# Editing a minibinder against a Mesorhizobium thermonuclease family protein

Target, a thermonuclease family protein (possibly one domain of it) from an unclassified Mesorhizobium: MASLPSSWKKGRLVVPPPKPQAAIEPFDGKLFIQPVDDLRVGNRKIVLCGVAFTKPQSLRAIVTDAARRDYQGLALTCRPVGMGTPCDGNVATKFGDAIVVKCLTSDGADLAAKVAENGILCGQPAQAGSTYRSCLSGS

Starting binder, 76 residues: SEELVEKAVKLVKKYKDEGPDLNKFYNALQYYKNGANLSKDQLKYVIKLAKKVAKYFEGEERKLIKKMVKFLKSLQ

The site consists mostly of target loops. In the starting model, binder A28, Y31, L38, Q42, Y45 and V46 surround target F95, and binder N37 hydrogen bonds to target F53, K55 and Q57. Binder Y15, P20, L22 and Y56 lie along the target's N-terminal stretch, from L13 to P18.

All structures are computed, and the effect of each edit is inferred from a prediction rather than measured. Each trial is compared with the parent, the best design up to that point. Edited positions always belong to the binder.

## The binder's first two helices

Trial 1 changes Y to F at position 15, Q to S at position 30 and L to Q at position 38. Computed binding goes down sharply. In the parent, Y15 rests on target L13, Q30 grazes target A126 and L38 lies against target F95. The variant has no reliable placement, so its contacts cannot be read. A polar amide beside F95 may be costly, but no edit is tested alone.

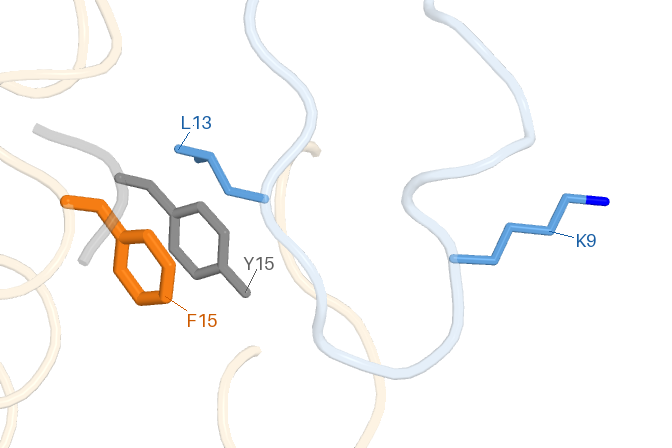
Y to F at position 15 near target K9 and L13, with the old side chain in gray, the new in orange and target residues in blue. These views use one predicted model apiece and draw its polar contacts as dashes; only those that persist from model to model count as bonds in the text.

Trial 2, P to H at position 20, is predicted to destabilize the complex. P20 sits against target P18, whereas the histidine variant cannot be placed with confidence. The compact, rigid proline may both suit that nonpolar contact and shape the start of helix 2.

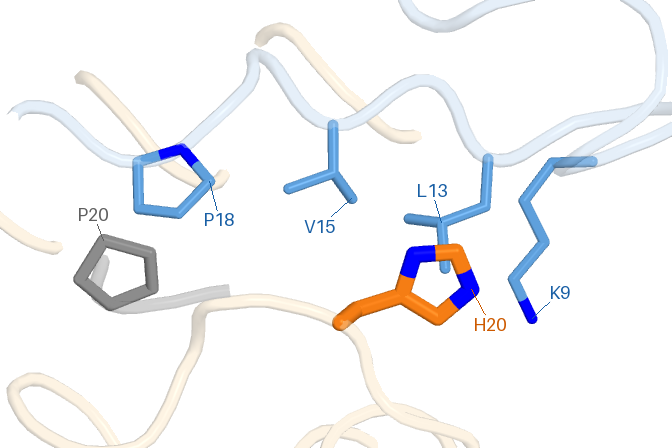
P to H at position 20, overlaid on the parent's pose, with target K9, L13, V15 and P18.

With N to Q at position 23, trial 3 leaves computed binding essentially unchanged. Neither amide makes a lasting target contact in this pose, and the starting design remains the parent.

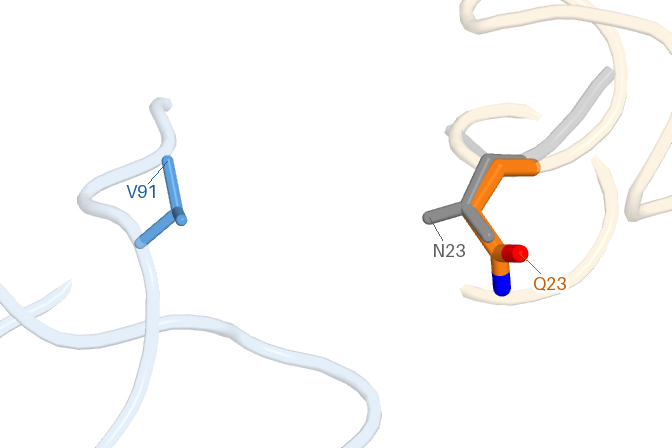
N to Q at position 23, with target V91.

## The central loop and the flanks of the site

Trial 4 combines Y to F at position 31, N to D at position 37 and E to D at position 58. The set is predicted to destabilize the complex greatly. Parent Y31 contacts target A52, M83 and F95, N37 makes its three hydrogen bonds, and E58 only brushes target R12. No dependable pose emerges for the variant. Aspartate lacks asparagine's side-chain donor, which is one possible cause.

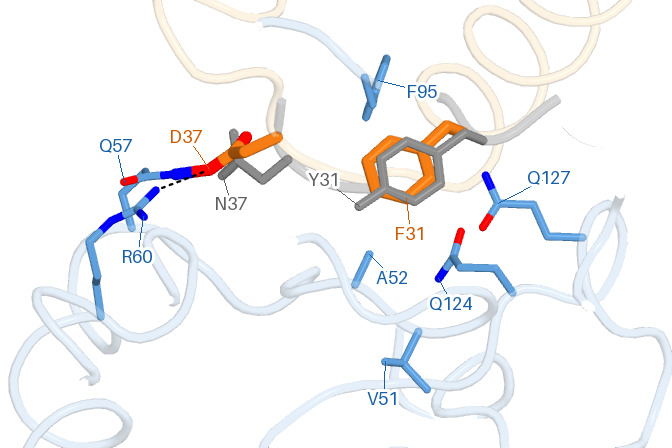
Y to F at position 31 and N to D at position 37, with target residues including A52, Q57 and F95.

Trial 5 makes L to F at position 22, Q to E at position 42 and Y to F at position 56, and computed binding goes down. Residue 22 trades target V15 for W8, while residue 56 leaves target V14 and P16 and only skims S7 and W8. Binder E42 still meets target F95, but puts a charge beside a nonpolar ring, which may be unfavorable.

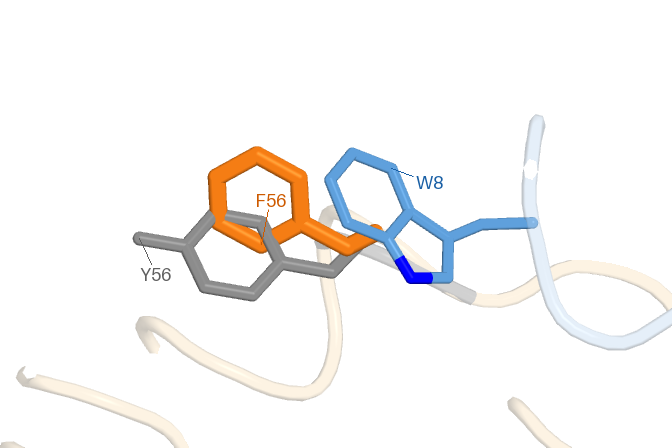
Y to F at position 56, with the old binder overlaid on the new pose, and target W8.

Trial 6 introduces E to K at position 18, S to A at position 39 and Y to F at position 56. Predicted stability is about the same, and the parent stays. Binder K18 settles on target L13, F56 moves to target W8, and A39 has no regular partner. Binder D41 gains a hydrogen bond to the backbone of target D97, while A28 loses target F95. Since F56 is tolerated here, it seems unlikely to explain trial 5 alone.

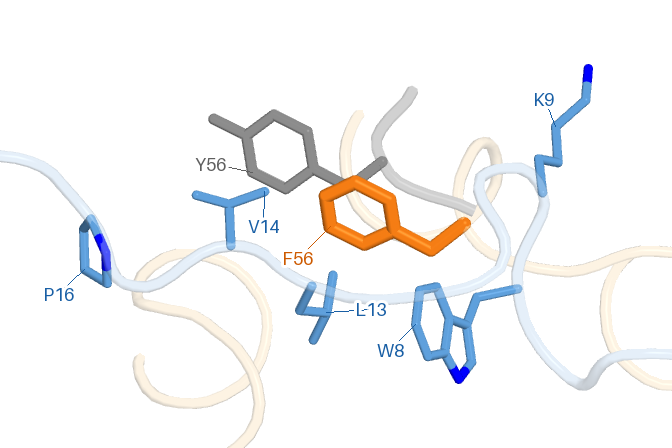
Y to F at position 56, with target W8, K9, L13, V14 and P16.

In trial 7, Y to N at position 15, E to L at position 18 and E to M at position 61 have little net effect on computed binding, and none is kept. Both N15 and L18 contact target L13. Binder residue 61 loses its salt bridge with target R12, and L38 loses target F95, so these contacts are apparently dispensable or compensated here.

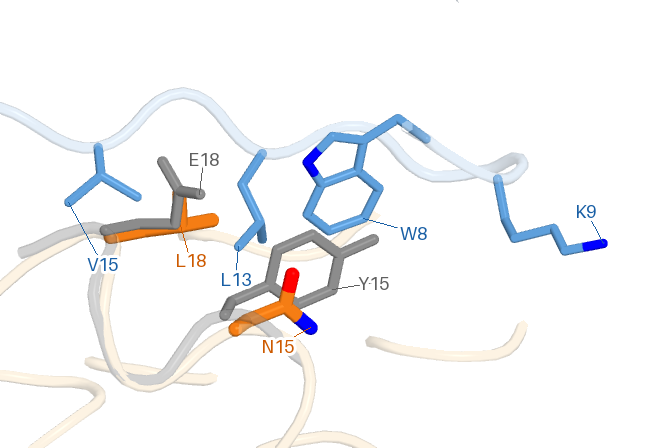
E to L at position 18 and Y to N at position 15, with target W8, K9, L13 and V15.

Trial 8 changes N to Q at position 37, V to F at position 46 and Y to M at position 56. Computed binding falls. Q37 keeps the hydrogen bonds to target F53 and Q57, but not the one to the K55 backbone. Binder F46, though larger than valine, loses steady contact with target F95, and M56 gives up target V14 and P16. Any of these losses could contribute.

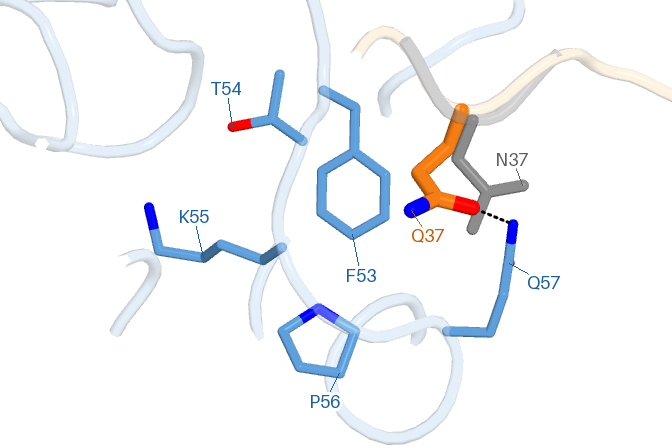
N to Q at position 37, with target F53 through Q57.

Trial 9, N to H at position 37, is predicted to stabilize the complex and becomes the parent. Histidine retains the hydrogen bonds to target Q57 and the K55 backbone, and it leans on F53 in place of the former backbone hydrogen bond. Its ring plausibly adds contact surface while preserving polar pairing. Binder D41 also comes against target D97.

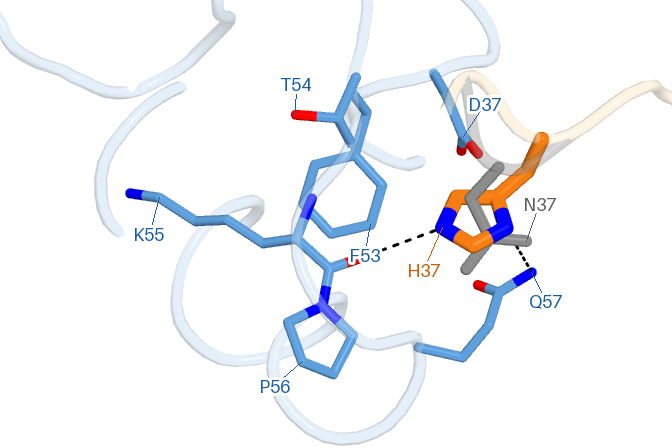
N to H at position 37, with target D37 and F53 through Q57.

## Helix 2 and its neighbors

Trial 10 brings E to I at position 18, N to M at position 34 and D to N at position 41. Computed binding goes up, and all three are carried forward. I18 covers target W8, L13 and V15, where glutamate met L4 and W8. M34 turns a glancing approach into contact with target P125. N41 hydrogen bonds to target D97, replacing a close pair of negative charges. Relief of that repulsion is a plausible benefit, though it is not isolated.

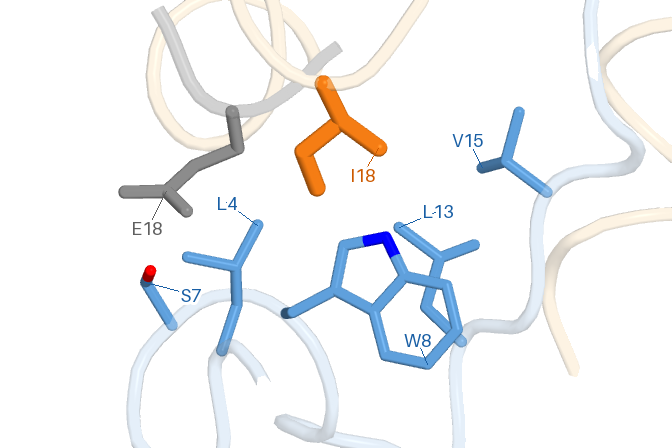
E to I at position 18, with target L4, S7, W8, L13 and V15.

Trial 11 makes I to E at position 18, K to F at position 24 and Y to R at position 31. Together they are predicted to stabilize the complex, giving a new parent. The pose shifts, and the restored E18 has no steady partner. F24 reaches target M83 and F95, where lysine hardly met the target. R31 gives up target A52 and F95, but contacts Q124 and hydrogen bonds to the V51 backbone. Binder N23 and N27 gain bonds to the backbones of target T85 and M83, respectively, so the gain may be spread along helix 2.

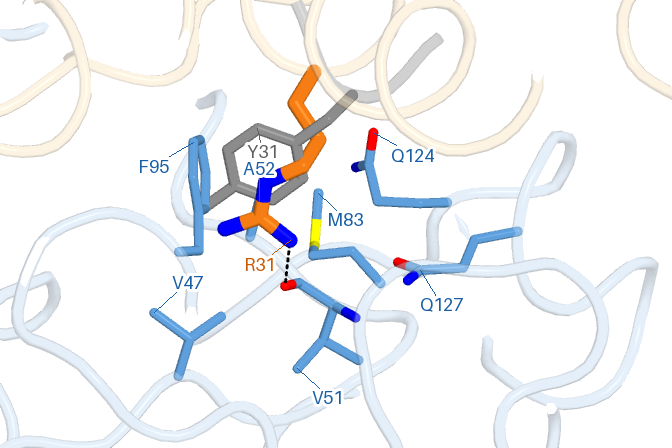
Y to R at position 31, with target residues including V51, A52, M83, F95 and Q124.

In trial 12, A to I at position 36 lowers computed binding. Alanine only skirts target A52, F53 and T54, whereas isoleucine presses on A52, T54 and Q124. Binder R31 loses its bond to target V51, suggesting that the added bulk disturbs a more useful neighbor.

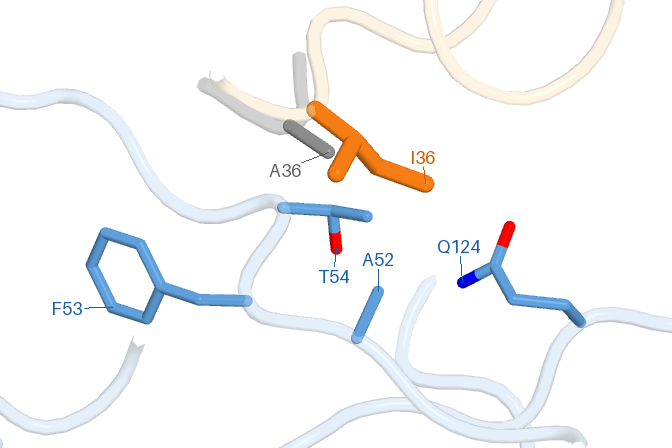
A to I at position 36, with target A52, F53, T54 and Q124.

Trial 13 changes F to V at position 24. Computed binding goes up, and the edit is kept. Valine retains target M83 and exchanges F95 for A92. Binder A28 and Y45 regain target F95, and M34 reaches target L136. The smaller side chain probably lets the surrounding residues fit more closely.

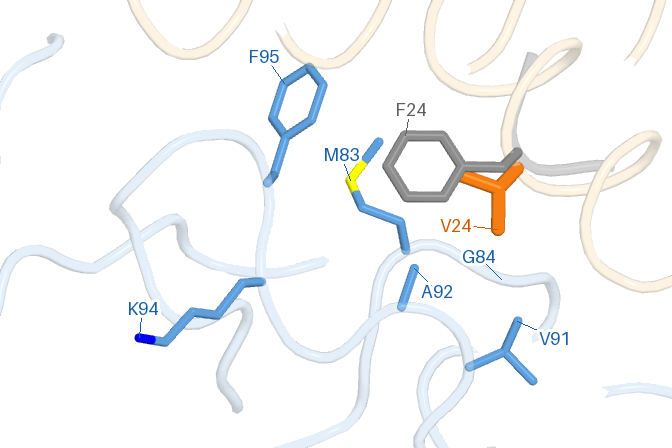
F to V at position 24, with target residues including M83, A92 and F95.

Trial 14 combines V to K at position 24, Q to E at position 30 and Q to M at position 42, and is predicted to destabilize the complex strongly. K24 leaves target M83 and A92 for F95 and the K94 backbone. E30 and M42 keep their respective partners, target A126 and F95. Binder N23 and N27 lose their bonds to target T85, and Y26 loses target A126, which suggests that helix 2 is less well seated.

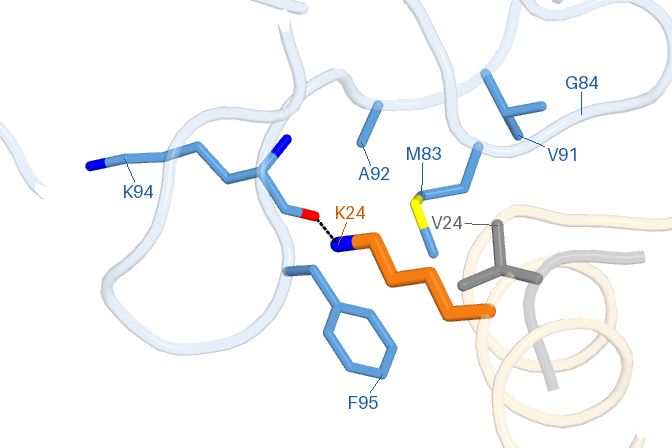
V to K at position 24, with target residues including M83, A92, K94 and F95.

Trial 15 introduces P to R at position 20, R to Q at position 31 and R to I at position 62. Computed binding drops. R20 keeps target V91 and adds A92, but loses P18. Q31 hydrogen bonds to target Q127 instead of the V51 backbone, while residue 62 stays out of steady contact. The result is consistent with trials 2 and 12, though the edits cannot be separated.

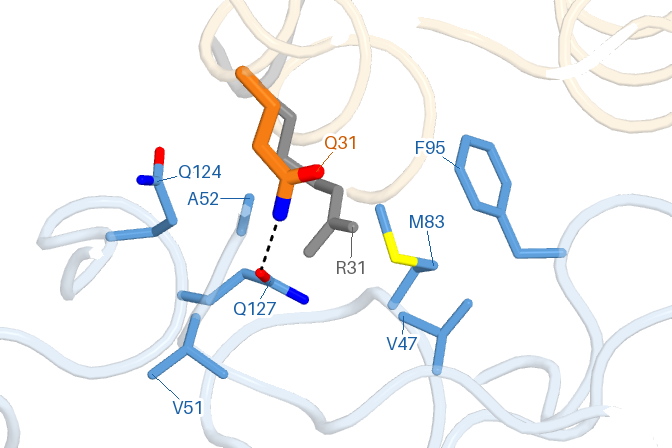
R to Q at position 31, with target residues including V51, A52, Q124 and Q127.

Trial 16, with E to D at position 18, L to F at position 22 and A to G at position 36, is predicted to weaken binding. These positions touch the target lightly at most, before and after, so their own contacts explain little. Elsewhere, binder P20, R31 and Y56 lose target P18, Q124 and V15, respectively.

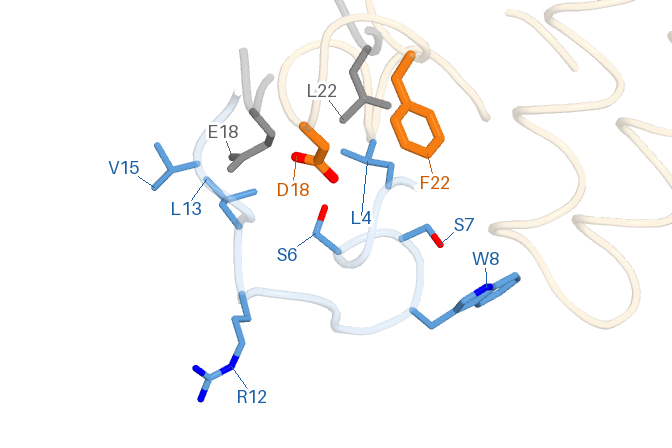
E to D at position 18 and L to F at position 22, with target residues including W8, R12, L13 and V15.

## The whole interface

The best design is that of trial 13: SEELVEKAVKLVKKYKDEGPDLNVFYNALQRYKMGAHLSKNQLKYVIKLAKKVAKYFEGEERKLIKKMVKFLKSLQ

It differs from the start at V24, R31, M34, H37 and N41. Its computed binding is far higher, and its interface is modelled with confidence.

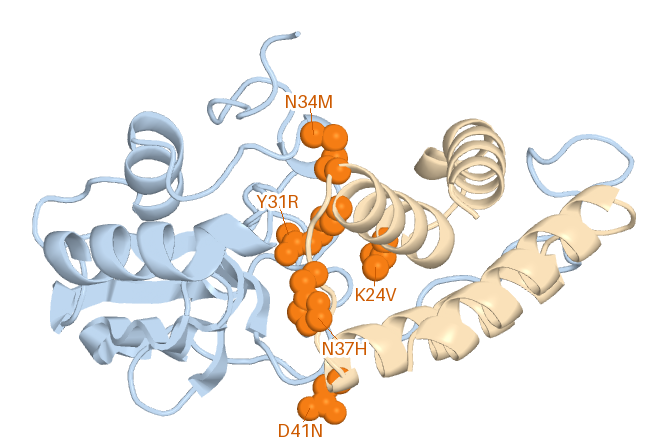
The final complex, with the target in pale blue, the binder in pale orange and side chains that differ from the start as orange spheres.

The predictions favor an uncharged enclosure for target F95, formed by binder A28, L38, Q42, Y45 and V46. On helix 2, they favor a small nonpolar residue at position 24 against target M83 and A92, amides at 23 and 27 bonding to target T85 and M83, and a long donor at 31 reaching the target V51 backbone. Binder Y26, Q30 and M34 extend this face over target A126 and L136.

Proline is preferred at position 20, by target P18, and a neutral amide appears to suit position 41, opposite target D97. Histidine at 37 helps when introduced, although it has no steady contact in the final model. The predictions argue against bulk at positions 24 and 36 and, less certainly because those edits come in groups, against an acid at 37 or 42.